Biochemist: What surface of the target does this nanobody cover?

Structural biologist: A largely helical face of the transcriptional regulator MraZ, with adjoining strands and loops, mixing hydrophobic and charged side chains. All structures and binding outcomes here are computed, not measured.

Biochemist: The target is MAFTGHFKHVIDSKNRLFIPVKFREGIKVFYVTIGLDGCLYLYPEEAWNRLINKFESLSLKNKEHERAFKRAFFSVAVDLQADKMGRILIPQDLKKQAKILKQAIIVGVKDRIEIWPEEKWGKYYKKAKDIIKKVAPDLEI

The starting nanobody is QVQLQESGGGLVQAGGSLRLSCAASGSDDFGYLVTWYRQAPGKQREWVATMYGDLFKGYASSVEGRFTLSRDNAKNTVYLQMNSLKPEDTAVYYCNLYLFGLFYWGQGTQVTVSS

Numbering is sequential along each chain, without antibody conventions. Each candidate carries swaps in the nanobody and is compared with the baseline, the best design so far. What about aspartate 28 to leucine with leucine 33 to phenylalanine?

Structural biologist: In CDR1, Asp28 forms a salt bridge with target Lys123, and Leu33 grazes target Leu36. Predicted binding is weaker, with no reliable pose. Losing the charge pair or adding bulk could be responsible.

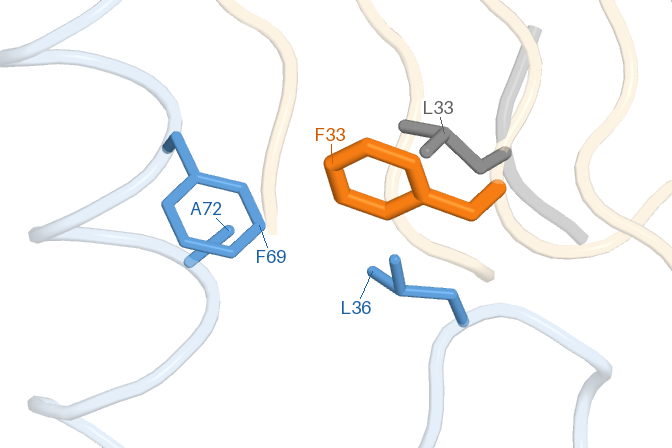
Leucine 33 to phenylalanine near Leu36, Phe69 and Ala72, with the old side chain gray, the new one orange and target residues blue. Each close-up shows one of several predicted models, with close polar atoms joined by dashes; the text goes by what most predictions agree on, which may be fewer bonds.

Biochemist: And tyrosine 52 to phenylalanine?

Structural biologist: This CDR2 tyrosine hydrogen-bonds to the backbone of target Ile34 and packs against Ile34, Leu36 and Ala72. Predicted affinity holds about steady, so the baseline stays. Phenylalanine lies against target Ile34, Gly35 and Ala72, suggesting the hydroxyl is dispensable.

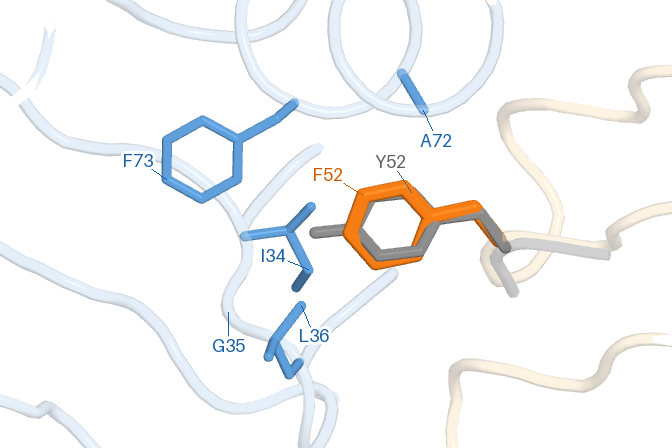
Tyrosine 52 to phenylalanine beside target Ile34, Gly35, Leu36 and Ala72.

Biochemist: Aspartate 29 to glutamine, with phenylalanine 56 to tyrosine?

Structural biologist: Asp29 pairs with target Lys120 and hydrogen-bonds to Tyr124; Phe56, in CDR2, rests on target Ala68, Arg71 and Ala72. The modelled interaction gets weaker, and placement becomes uncertain. Glutamine cannot form a salt bridge, though the added hydroxyl may also cost something.

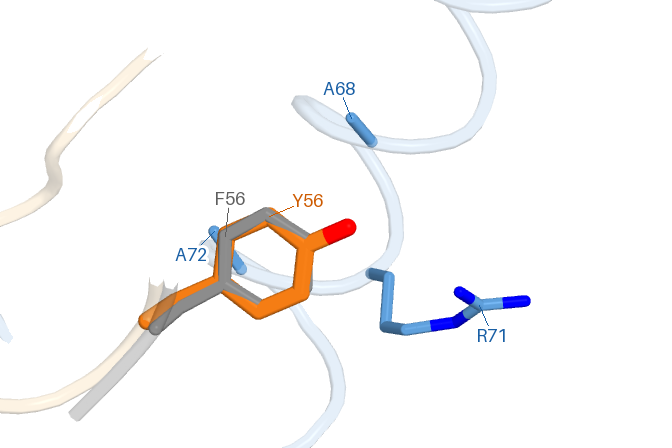
Phenylalanine 56 to tyrosine beside target Ala68, Arg71 and Ala72.

Biochemist: How about tyrosine 98 to aspartate and phenylalanine 103 to isoleucine?

Structural biologist: In CDR3, Tyr98 covers target Leu36 and Asp37, while Phe103 has no consistent partner. Predicted affinity falls sharply, without a dependable pose. An aspartate might be repelled by target Asp37, but the other swap could contribute.

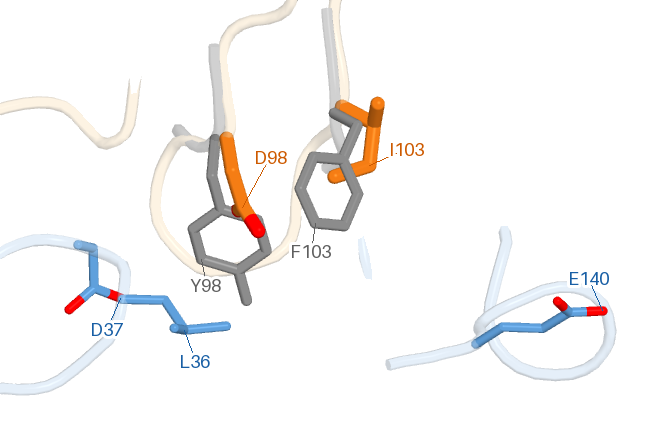
Tyrosine 98 to aspartate and phenylalanine 103 to isoleucine, laid onto the baseline pose, with target Leu36, Asp37 and Glu140.

Biochemist: Tyrosine 32 to phenylalanine, plus leucine 33 to methionine?

Structural biologist: Tyr32, in CDR1, contacts target Ile34, Asp37 and Gly38 and hydrogen-bonds to Gln97; Leu33 only brushes target Leu36. Predicted binding is stronger, and this becomes the baseline. Phe32 meets target Ile34 and Leu36, and Met33 reaches target Phe69, perhaps because its flexible chain fits that hydrophobic spot. The nanobody's Phe100 gains a backbone hydrogen bond to target Asp37, while its Thr50 and Tyr52 lose their bonds to target His65 and Ile34.

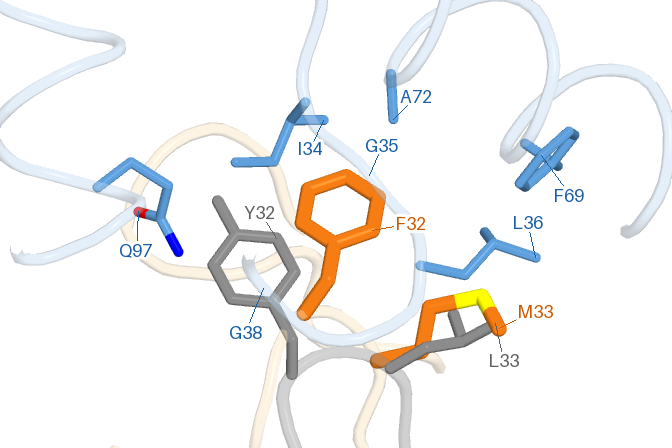
Tyrosine 32 to phenylalanine and leucine 33 to methionine near target Ile34, Leu36, Phe69 and Gln97.

Biochemist: Glycine 31 to tyrosine with phenylalanine 56 to asparagine?

Structural biologist: Gly31 hardly reaches target Asp37, and Phe56 now sits on target Ala72 and Val76. The candidate is much less likely to bind, by the model, and has no convincing pose. Asparagine would cover that nonpolar patch poorly, and tyrosine may crowd CDR1.

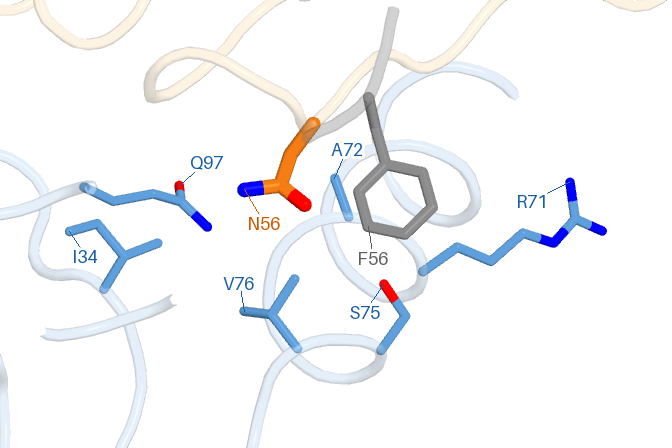
Phenylalanine 56 to asparagine near target Arg71, Ala72 and Val76.

Biochemist: What about phenylalanine 56 to valine with glycine 58 to glutamate?

Structural biologist: Phe56 has those same partners, and Gly58 skims target Ala68. Predicted binding is far weaker, with no settled placement. Valine may be too short, or glutamate too large for a glycine's space.

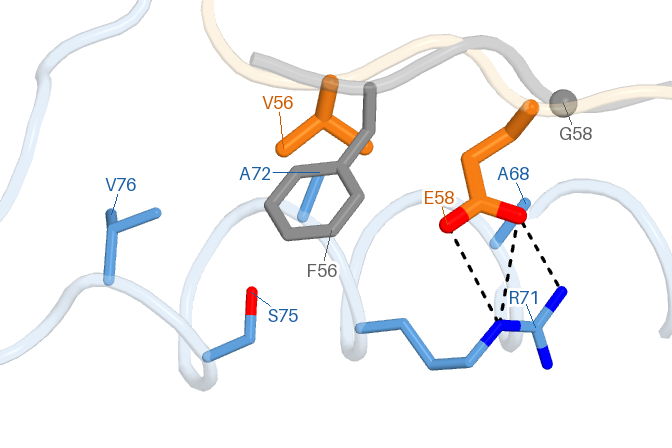
Phenylalanine 56 to valine and glycine 58 to glutamate near target Ala68, Ala72 and Val76.

Biochemist: Phenylalanine 32 to asparagine and leucine 99 to phenylalanine?

Structural biologist: Phe32 packs against target Ile34 and Leu36; Leu99, in CDR3, grazes target Asp37. The modelled interaction gets much weaker. Asn32 hydrogen-bonds to the backbone of target Gly35 and touches Gly38, while Phe99 remains peripheral. The new bond probably cannot replace the ring's hydrophobic packing, though neither swap is isolated.

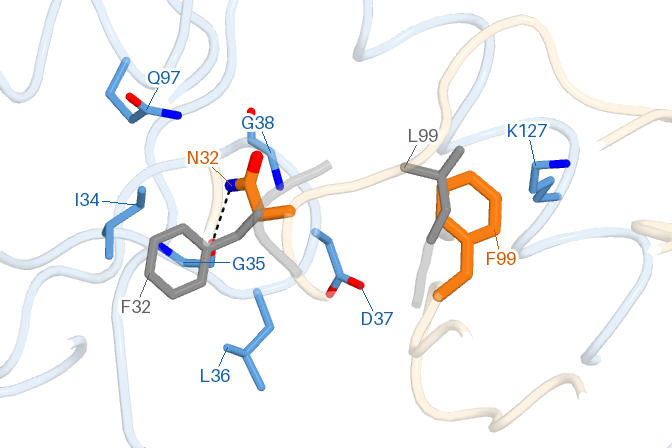
Phenylalanine 32 to asparagine and leucine 99 to phenylalanine with target Ile34, Gly35, Leu36 and Asp37.

Biochemist: Aspartate 29 to serine, together with aspartate 54 to histidine?

Structural biologist: Asp29 pairs with target Lys120, and the backbone of Asp54, in CDR2, hydrogen-bonds to target Gln97. Predicted affinity falls steeply, and no trustworthy pose emerges. Removing two negative charges may suit this lysine-rich target poorly.

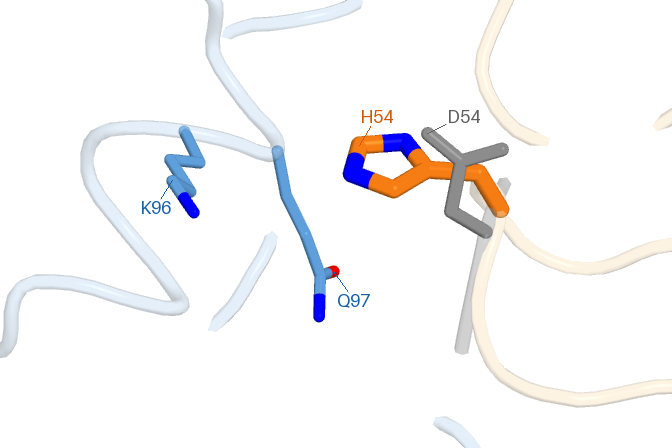
Aspartate 54 to histidine beside target Lys96 and Gln97.

Biochemist: Phenylalanine 100 to leucine?

Structural biologist: This CDR3 ring lies against target Tyr124 and Lys127, its backbone bonded to target Asp37. The swap is predicted to be harmless, but the baseline stands. Leucine keeps those contacts and also packs against Asp37, so a sizeable nonpolar side chain seems sufficient.

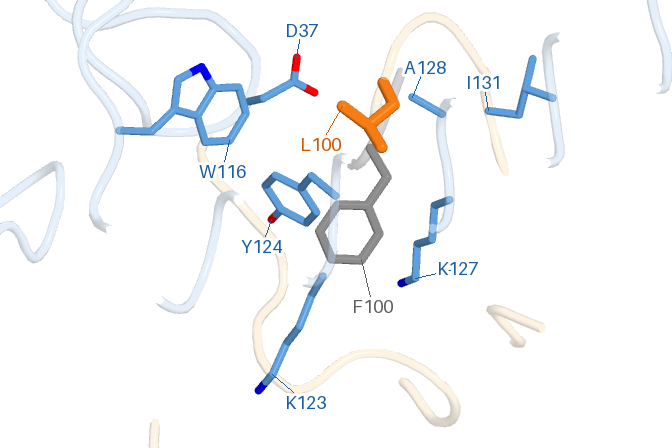
Phenylalanine 100 to leucine near target Asp37, Tyr124 and Lys127.

Biochemist: And leucine 99 to proline?

Structural biologist: Leu99 has only its glancing contact with target Asp37. The swap is predicted to be very harmful, leaving no credible pose. That contact doesn't explain it; proline may distort the CDR3 backbone.

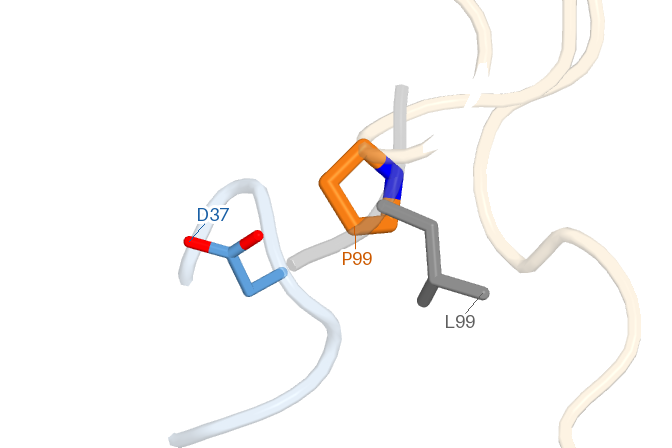
Leucine 99 to proline, laid onto the baseline pose, beside target Asp37.

Biochemist: What does tyrosine 52 to phenylalanine do on this baseline?

Structural biologist: Tyr52 now rests on target Ala68, Phe69 and Ala72, hydrogen-bonding to the backbone of Phe69. Predicted binding is essentially unchanged, and tyrosine stays. Phenylalanine keeps all three packing partners, again suggesting that the ring matters most.

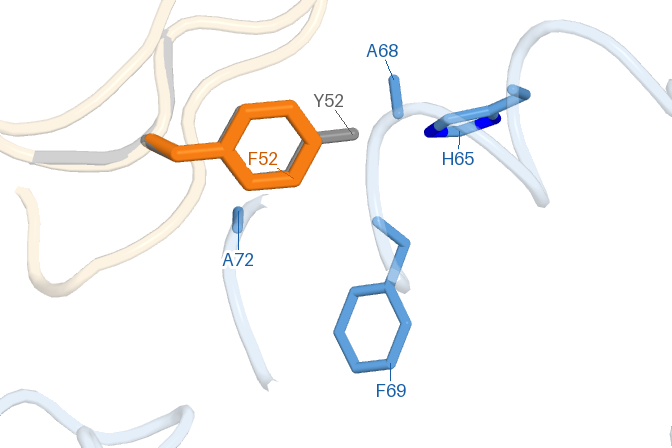
Tyrosine 52 to phenylalanine against target Ala68, Phe69 and Ala72.

Biochemist: Phenylalanine 32 to tyrosine?

Structural biologist: Phe32 contacts target Ile34 and Leu36. Predicted affinity rises, giving a new baseline. The restored tyrosine packs against target Ile34, Gly38 and Gln97, and its polar tip may suit the glutamine, although the nanobody's Phe100 loses its bond to target Asp37. Only Met33 now differs from the start, so the earlier gain appears to come from methionine.

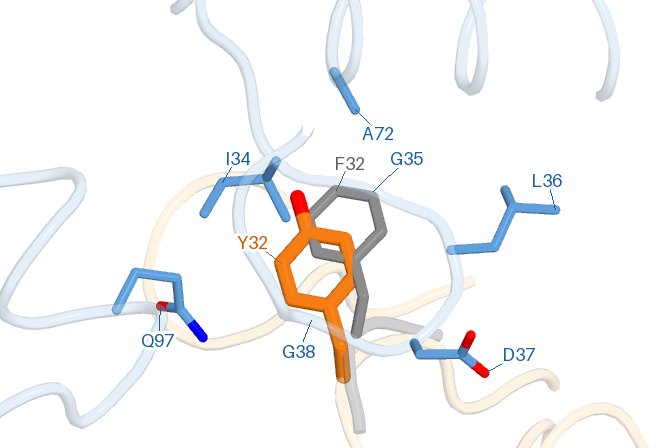
Phenylalanine 32 to tyrosine near target Ile34, Leu36, Gly38 and Gln97.

Biochemist: Tyrosine 52 to serine?

Structural biologist: Tyr52 still covers target Ala68, Phe69 and Ala72, with its bond to Phe69. The modelled interaction gets far weaker, and the pose is unresolved. Serine offers a hydroxyl without a ring, probably leaving that hydrophobic patch uncovered.

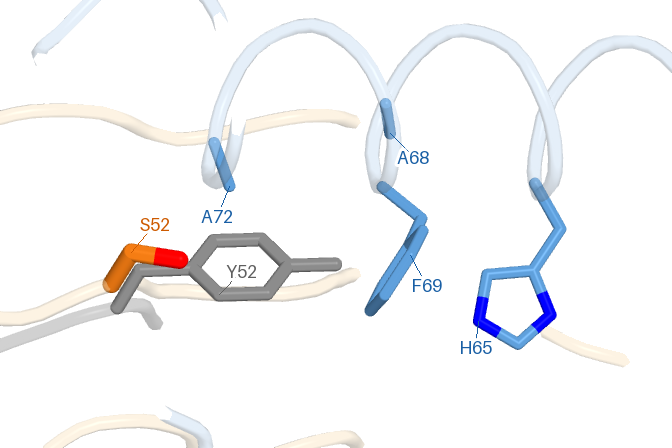
Tyrosine 52 to serine facing target Ala68, Phe69 and Ala72.

Biochemist: And tyrosine 52 to serine with aspartate 54 to glutamate?

Structural biologist: Tyr52 starts with those same contacts, and Asp54 with its backbone bond to target Gln97. Predicted binding is much weaker, again without a reliable pose. Serine alone causes a large drop, so this says little about glutamate.

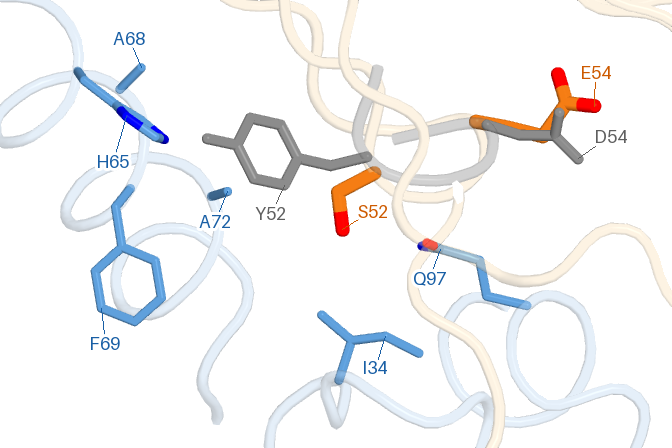
Tyrosine 52 to serine and aspartate 54 to glutamate with target Ala68, Phe69, Ala72 and Gln97.

Biochemist: Phenylalanine 30 to isoleucine with glycine 101 to tryptophan?

Structural biologist: Phe30, in CDR1, has no steady partner; Gly101, in CDR3, just brushes target Asp37 and Tyr124. The pair is predicted to be helpful and joins the baseline. Trp101 hydrogen-bonds to target Asp37 and packs against Trp116, Trp121, Tyr124 and Ala128, while Ile30 makes no lasting contact. The indole plausibly fills an aromatic pocket that glycine leaves empty, though the swaps' effects aren't separated.

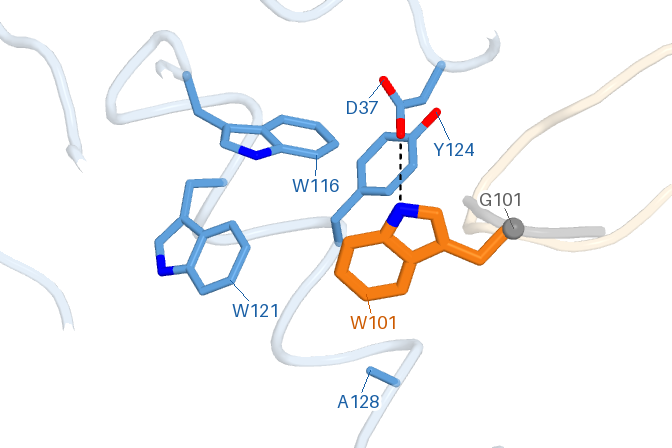
Glycine 101 to tryptophan among target Asp37, Trp116, Trp121, Tyr124 and Ala128.

Biochemist: Glycine 53 to asparagine?

Structural biologist: Gly53, in CDR2, lightly touches target Gln97. Predicted affinity falls a long way, with no secure pose. So slight a contact explains little; the loop may need glycine's small size or backbone freedom.

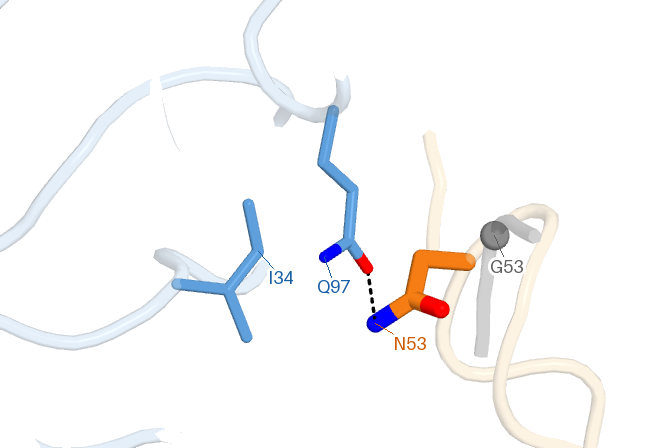
Glycine 53 to asparagine near target Ile34 and Gln97.

Biochemist: Which design comes out best overall?

Structural biologist: The one carrying phenylalanine 30 to isoleucine, leucine 33 to methionine and glycine 101 to tryptophan. Its predicted binding is far stronger than the start's, with a confidently modelled interface.

Its sequence is QVQLQESGGGLVQAGGSLRLSCAASGSDDIGYMVTWYRQAPGKQREWVATMYGDLFKGYASSVEGRFTLSRDNAKNTVYLQMNSLKPEDTAVYYCNLYLFWLFYWGQGTQVTVSS

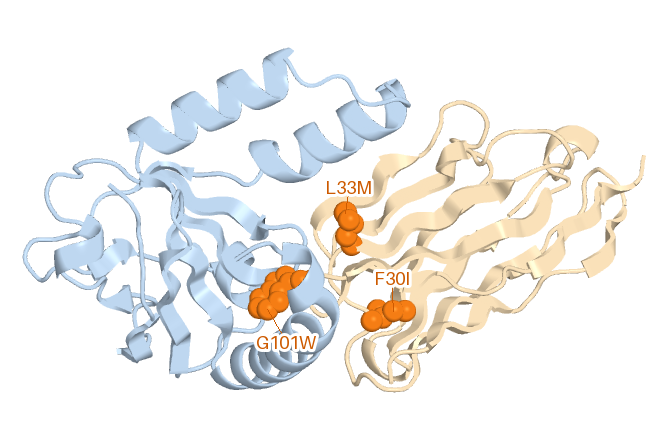
The whole final complex, with the target pale blue, the nanobody pale orange and side chains that differ from the start as orange spheres.

Biochemist: So what does this target want from a binder?

Structural biologist: The predictions favor hydrophobic coverage edged with acidic residues. On the nanobody, that means tyrosine at 32 and methionine at 33 around target Leu36, an aromatic ring at 52 over target Ala68, Phe69 and Ala72, and phenylalanine or leucine at 100 against target Tyr124. Tryptophan at 101 probably suits the aromatic pocket.

They also favor keeping Phe56, Tyr98 and the aspartates at 28 and 29, which end up paired with target Lys123 and Lys99, although that evidence comes from paired swaps. Framework Trp47 and Ser61, left unvaried, hold the helix around target Glu64. The predictions argue against replacing interface rings with small polar residues, putting proline at 99, or giving up glycine at 53 for asparagine.